Mutating a nanobody against a Roadblock/LAMTOR2 domain-containing protein

Target sequence: MADLNSSCAELVGNVNDALGAAVVDLSSGLLLAAHHTVPYFTQSYLDAVAAAAVDMFRGKTITTVEQLLANQRGTAVQNSIKEVQMSTEHTYHFMSVIPGKENCLLVLITGRKANLGMGWSSLRTALPNVASMCP

Starting nanobody: QVQLQESGGGLVEAGGSLRLSCLGSGLDFPNSRMGWFRQAPGKEREFVASISSILGRPNYADSVKGRFTISRDNAKNTVYLQMSSLKPEDTAVYYCAGQDYQGSVVWGQGTQVTVSS

Predicted starting complex, target first:
């Protein structure tokens, strides 16, 4: 039986220079699943990274912009951030809200030797299976 | 391995208060995010509150803001949910959630809260 943890492991195995993958519950900040291969991905580090992701997708800064856009356009704007690509000095971060599961986020973290196009292609290929296992 | 044991549930009148506790074992509790979820009959499990590992920063579902308070005591490996101004719609099984050493969520067995009108 496939599960979210094995899906994260498969994604890590499919991407050159991958360090880890996780499914984040954007409502609670908990990781519904995680797989990683590096010693410094401690529980407190993963909690901090998950909190940062929640802030990017659902935090006050983005919800303020969304509210201003809604007022200007006369239509609701909520949960508008769907994907984030972040590059740090040593890592790439690929983050996508899971289609049909607005509070679930799939995250892939790689070193800088990873190909950005292949990282996104692999993450997006994983989305249908991951979506079927999210609440 | 990781075990979460909820306690403190019971029958309470609307407008009343109840304090839930969750004792964790087999986890690195001070470094684990902790949370509470609930499931009413015929409904899906829903988020209630969480508290971060390092800063102890709480977060709440809109339906409970101002009425419920989450807190943690790392010396006792325990997370609490103080529930006030209880309503019949708060009736549910309440589940503690924690974080294993790999970062993934672990669930408790649940404790029943019943709010009579």
């Amino acid at each position: 039986m496939a599960d979210l943890n094995s899906s994260c492991a498969e994604l890590v195995g499919n991407v050159n220079d991958a360090l880890g993958a996780a499914v984040v519950d954007l409502s609670s900040g908990l990781l519904l699943a995680a797989h990683h291969t590096v010693p410094y991905f401690t529980q407190s580090y993963l909690d901090a990274v998950a909190a940062a992701a929640v802030d990017m997708f659902r935090g006050k800064t983005i919800t303020t912009v969304e509210q201003l856009l809604a007022n200007q356009r006369g239509t609701a704007v909520q949960n508008s951030i769907k994907e984030v690509q972040m590059s740090t000095e040593h890592t790439y971060h690929f983050m996508s809200v899971i289609p049909g599961k607005e509070n679930c986020l799939l995250v892939l973290i790689t070193g800088r030797k990873a190909n950005l196009g292949m990282g996104w292609s692999s993450l997006r290929t994983a989305l249908p299976n991951v979506a079927s296992m999210c609440p | 391995q990781v075990q979460l044991q909820e306690s403190g549930g019971g029958l309470v009148e609307a407008g009343g208060s109840l304090r839930l506790s969750c004792l964790g074992s087999g986890l690195d509790f001070p470094n684990s995010r902790m949370g509470w979820f609930r499931q009413a009959p015929g409904k899906e499990r829903e988020f209630v509150a969480s508290i971060s590992s390092i800063l102890g920063r709480p977060n709440y579902a809109d339906s409970v803001k101002g009425r419920f308070t989450i807190s943690r005591d790392n010396a006792k490996n325990t997370v609490y949910l103080q529930m006030s101004s209880l309503k019949p719609e708060d009736t549910a099984v309440y589940y503690c959630a924690g974080q294993d050493y790999q970062g993934s969520v672990v669930w408790g067995q649940g404790t029943q809260v019943t709010v009579s009108s």

The site comprised the target's Ser27–Leu31 loop, strand residues Asp25 and Leu32–Ala34, and helical residues including Asn5, Gln43, Ser44 and Asp47. All structures and binding outcomes here came from calculation, not experiment. Numbering is sequential along each chain. Mutations were always in the nanobody and were made on the parent sequence, meaning the best so far.

1. The first design was p.Gly98Ile/p.Tyr101Trp/p.Ser104Ala/p.Val105Tyr, all in CDR3. Gly98 and Tyr101 had grazed target Leu30 and Gln43, respectively. Ser104 had hydrogen-bonded to target Asn5 and Ala34, and Val105 had packed against target Leu31 and Leu32. The design underperformed badly in silico, with no reliable pose. Losing a hydroxyl while enlarging three side chains may have spoiled the loop's fit.

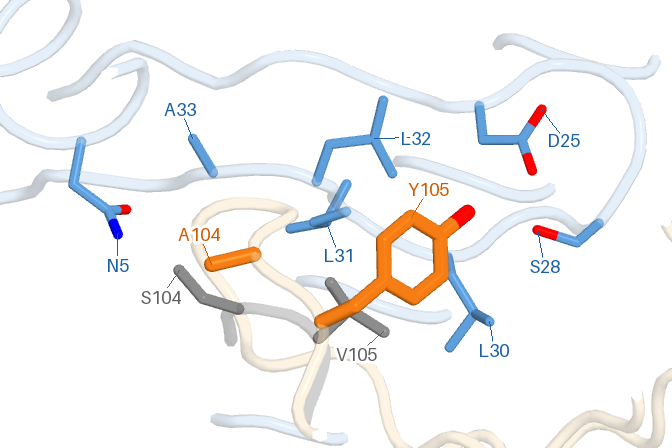
p.Ser104Ala/p.Val105Tyr laid onto the parent's pose near target Asn5, Leu31 and Leu32, with old side chains gray, new ones orange and target residues blue. Dashes in these pictures mark polar contacts in a single prediction; a bond that most other predictions lack is treated as absent in the text.

2. p.Ser32Phe/p.Gly98Leu replaced small CDR1 and CDR3 residues that had brushed target Gln43 and Leu30, respectively. It ranked far lower. Phe32 packed against target Gln43, but the nanobody shifted, and its framework Phe37 left target Ser28 and Leu30. A new salt bridge from Arg57 to target Asp55 apparently did not compensate.

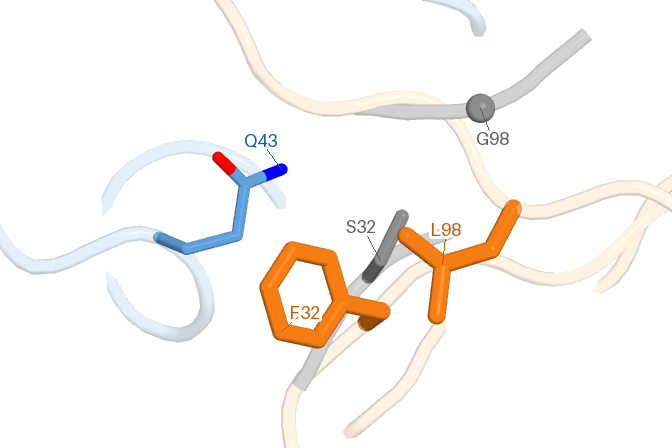
p.Ser32Phe/p.Gly98Leu beside target Gln43.

3. p.Arg33Lys/p.Ser53Tyr altered two partners of target Asp47. CDR2 Ser53 had hydrogen-bonded to it, while CDR1 Arg33 had formed a salt bridge and also bonded to the target backbone at Ser28 and Gly29. Predicted binding weakened sharply, and no dependable pose emerged. Lysine keeps the charge but probably could not reproduce arginine's spread of hydrogen bonds; tyrosine's bulk may also have interfered.

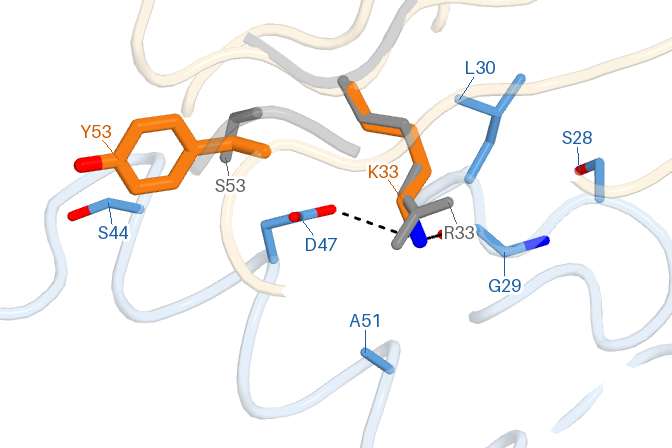
p.Arg33Lys/p.Ser53Tyr near target Ser28, Gly29 and Asp47.

4. Next came p.Ser53Thr/p.Ile54Leu/p.Arg57Leu/p.Ser104Asp. Ser53 had bonded to target Asp47, Ile54 had rested on target Ser44, and Ser104 had bonded to target Asn5 and Ala34; Arg57 had no stable partner. The design ranked much lower and could not be placed confidently. Aspartate's charge might suit serine's niche poorly, though the CDR2 mutations could also have been responsible.

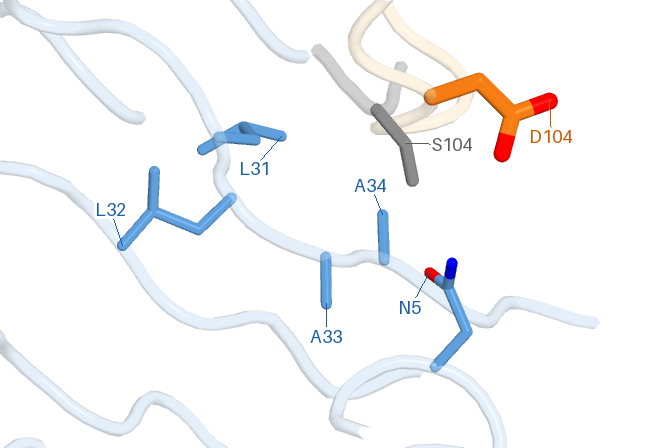
p.Ser104Asp laid onto the parent's pose near target Asn5, Ala33 and Ala34.

5. In p.Asn31Gln/p.Gln99Asn/p.Tyr101Arg, CDR1 Asn31 had packed against target Ser44. In CDR3, Gln99 had bonded through its backbone to target Gln43, which Tyr101 had only skimmed. This design outperformed the parent sequence in silico and replaced it. Gln31 hydrogen-bonded to target Ser44, Asn99 added packing and a hydrogen bond at target Leu31, and Arg101 lay against target Gln43. Better-matched side-chain lengths plausibly helped, but no mutation was tested alone.

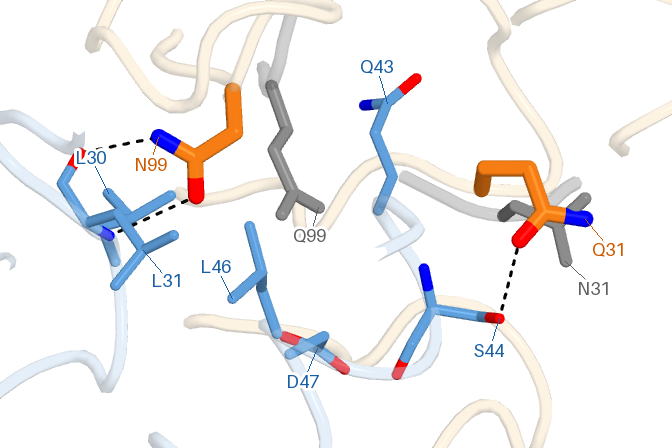
p.Asn31Gln/p.Gln99Asn near target Leu31, Gln43 and Ser44.

6. p.Asp28Leu/p.Ser50Gln changed CDR1 Asp28, marginally in contact with target Gln43, and CDR2 Ser50, which had packed against target Ser28 and bonded to its backbone. It was predicted to diminish binding greatly, leaving the pose uncertain. Glutamine was perhaps too long for such a close approach.

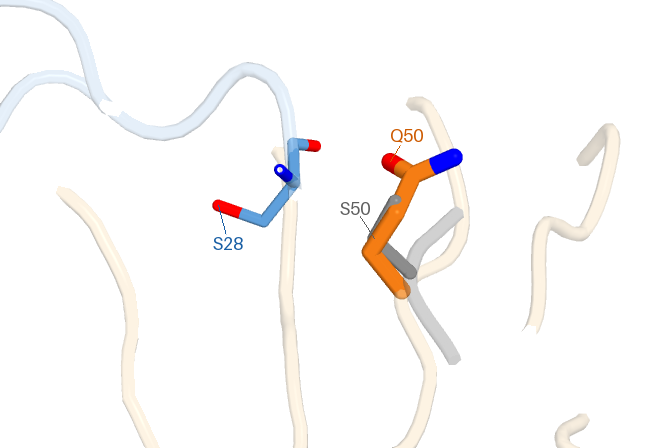
p.Asp28Leu/p.Ser50Gln, seen at position 50 beside target Ser28.

7. p.Ser50Asn/p.Ser52Ala changed the same partner of target Ser28, along with a CDR2 serine that had grazed target Asp47. It underperformed heavily in silico, without a credible pose. Even the shorter amide may have been too large at position 50, although Ser52's hydroxyl was lost too.

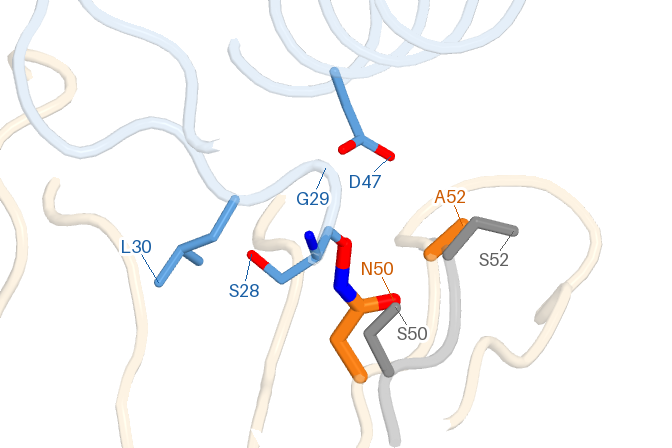
p.Ser50Asn/p.Ser52Ala near target Ser28 and Asp47.

8. With p.Gln31Asn/p.Val105Ala, the original residues had hydrogen-bonded to target Ser44 and packed against target Leu32, respectively. The design ranked far lower. Asn31 still touched target Ser44, but without hydrogen bonds, and Ala105 still met target Leu32. Shorter reach and a smaller hydrophobic surface were both possible causes.

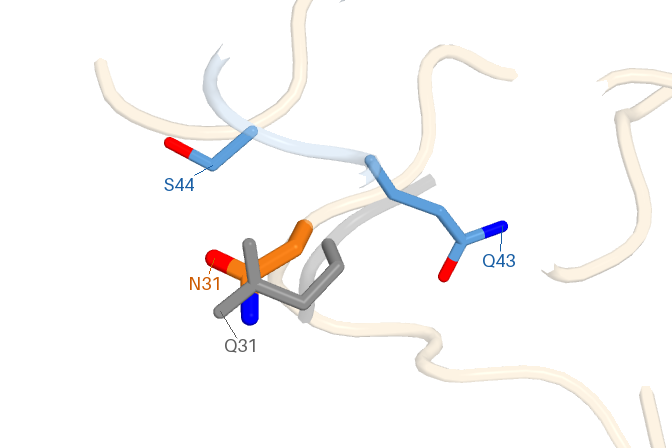
p.Gln31Asn beside target Gln43 and Ser44.

9. p.Asp28Phe/p.Ile54Arg replaced a glancing contact with target Gln43 and a packing contact with target Ser44. Predicted binding was essentially unchanged, and the parent sequence was retained. Phe28 remained peripheral, Arg54 found no lasting partner, and Gln31 lost its bonds to target Ser44. Contacts with that serine thus seemed dispensable.

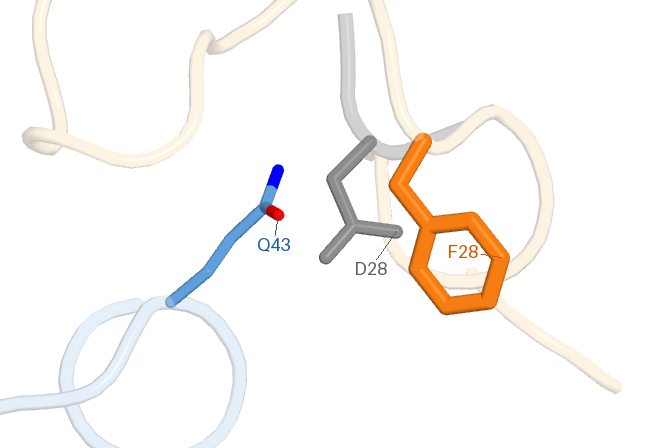
p.Asp28Phe near target Gln43.

10. p.Asp28Pro/p.Ser52Ile/p.Ala97His changed one residue in each CDR; these had lightly touched target Gln43, Asp47 and Leu30, respectively. It was predicted to weaken binding severely, and no pose was trustworthy. Such faint contacts did not explain the drop, though crowding or loop distortion might.

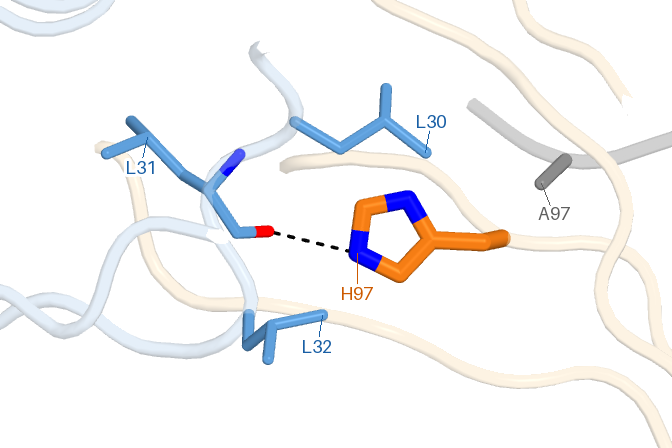
p.Ala97His near target Leu30, Leu31 and Leu32.

11. p.Ile54Ser/p.Leu55Gly/p.Pro58Thr/p.Asn59Pro remodelled CDR2. Ile54 had packed against target Ser44 and Asn59 had skimmed target Ser27; the other two lacked steady contacts. The design ranked higher and became the parent sequence. Pro59 still only brushed target Ser27, the other new residues stayed clear, and Gln31 lost its bonds to target Ser44. Contacts did not account for the gain, which may have reflected loop conformation.

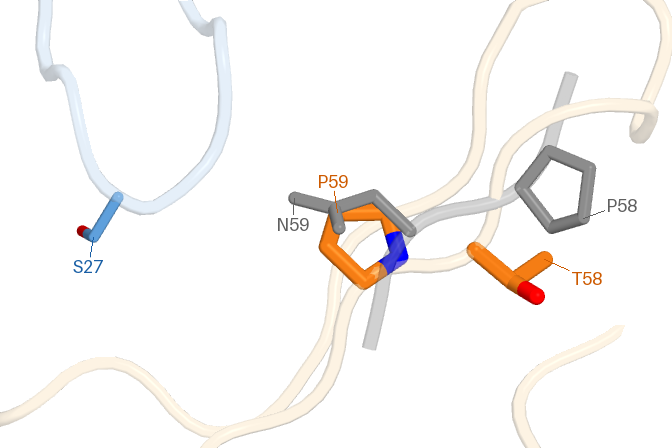
p.Pro58Thr/p.Asn59Pro near target Ser27.

12. Before p.Gln31Asn/p.Ser32Ile/p.Pro59Asn/p.Val105Ala, Gln31 and Pro59 had only fringe contacts, Ser32 had hydrogen-bonded to target Gln43, and Val105 had packed against target Leu32. The combination ranked much lower and yielded no convincing pose. Isoleucine cannot make serine's side-chain bond, and the design also repeated both mutations from design 8, so several causes were plausible.

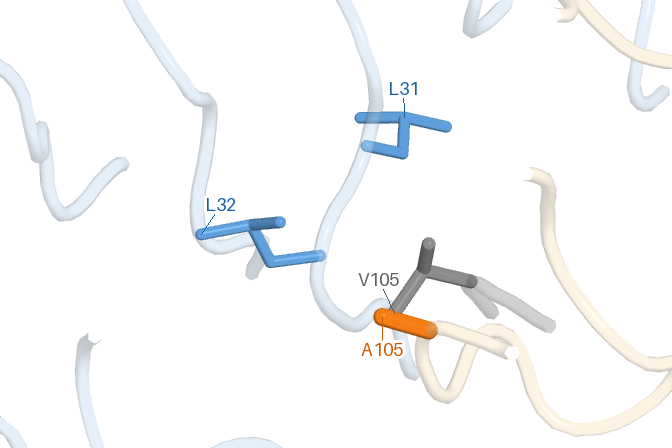
p.Val105Ala near target Leu31 and Leu32.

13. p.Gln31Asn/p.Arg33Leu/p.Gly98Lys changed two lightly engaged residues, near target Gln43 and Leu30, and the arginine linking target Gly29, Leu30 and Asp47. Predicted binding diminished steeply, with the pose unresolved. Leucine cannot form the salt bridge, and position 98 may again have lacked room for a side chain.

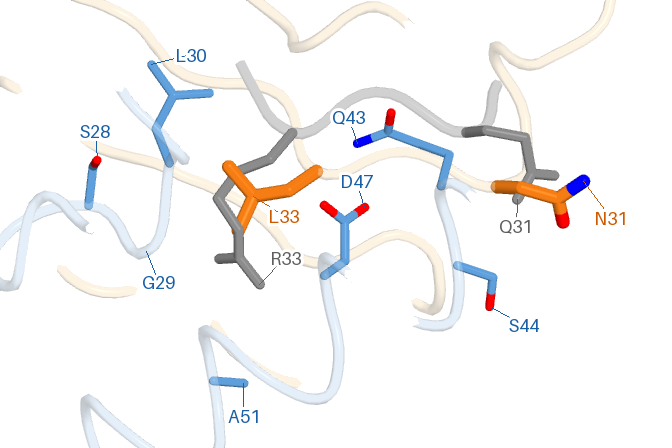
p.Gln31Asn/p.Arg33Leu near target Gly29, Leu30, Gln43 and Asp47.

14. In p.Asp28Tyr/p.Pro59Met/p.Asp100Pro, Asp28 and Pro59 had grazed target Gln43 and Ser27, respectively, while the CDR3 backbone at Asp100 had bonded to target Gln43. The design underperformed in silico. Met59 packed against target Ser28, and CDR3 gained backbone bonds to target Leu32 and Ala34, but hydrogen bonds to target Gln43, Gly29 and Asn5 disappeared. Proline, which is rigid and lacks a backbone NH, may have rearranged CDR3.

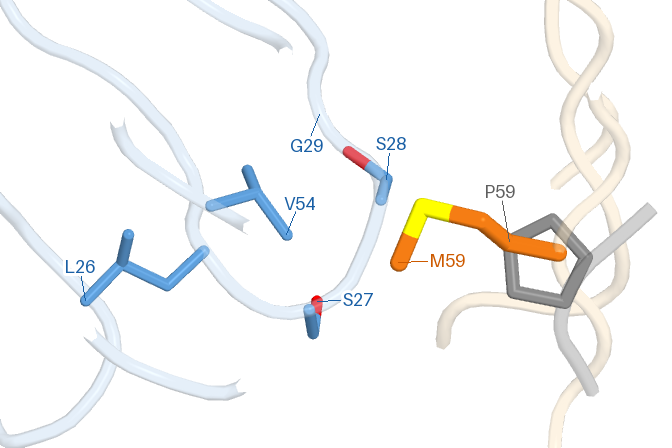
p.Pro59Met near target Ser27 and Ser28.

15. p.Ser53Ala/p.Gly103Ser changed a CDR2 serine that by then had no stable contact and a CDR3 glycine that had skimmed target Leu31–Ala34. It was predicted to boost binding and was kept. Ala53 stayed clear of the target, while Ser103 made light contacts extending to target Gln43 and Leu46. Serine may have filled a small gap or steadied the loop, but its contribution was not isolated.

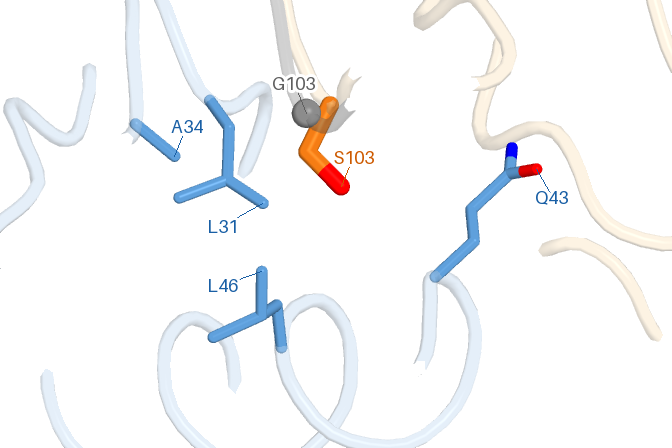
p.Gly103Ser among target Leu31, Ala34, Gln43 and Leu46.

Design 15 was the best overall, combining the mutations of designs 5, 11 and 15. It ranked far higher than the starting nanobody, with a confidently predicted interface.

Final nanobody: QVQLQESGGGLVEAGGSLRLSCLGSGLDFPQSRMGWFRQAPGKEREFVASISASGGRTPYADSVKGRFTISRDNAKNTVYLQMSSLKPEDTAVYYCAGNDRQSSVVWGQGTQVTVSS

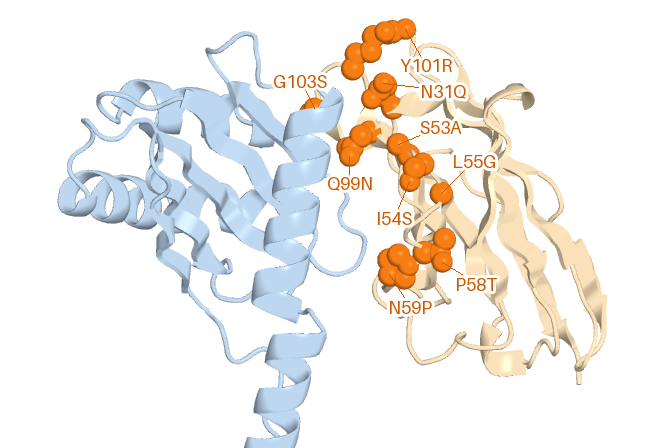
The final complex, with the target pale blue, the nanobody pale orange and side chains that differ from the start as orange spheres.

The predictions favored a nanobody that gripped the target loop with Arg33, which bonded to target Gly29 and paired with target Asp47. Small, polar Ser50 met the target Ser28 backbone, and aromatic Phe37 and Phe47 covered target Ser27, Ser28 and Leu30. Target Gln43 took hydrogen bonds from nanobody Ser32 and the backbones of Gln31 and Asp100. In CDR3, the short amide of Asn99 suited target Leu31, the Ser104 hydroxyl suited target Asn5, and compact, hydrophobic Val105 suited target Leu32.

The models argued against replacing nanobody Arg33, Ser104 or Val105, enlarging Ser32, Ser50 or Gly98, or putting proline at position 100, although every such mutation came with others. CDR2 positions with little target contact, particularly 54, 55 and 58, appeared freer to vary.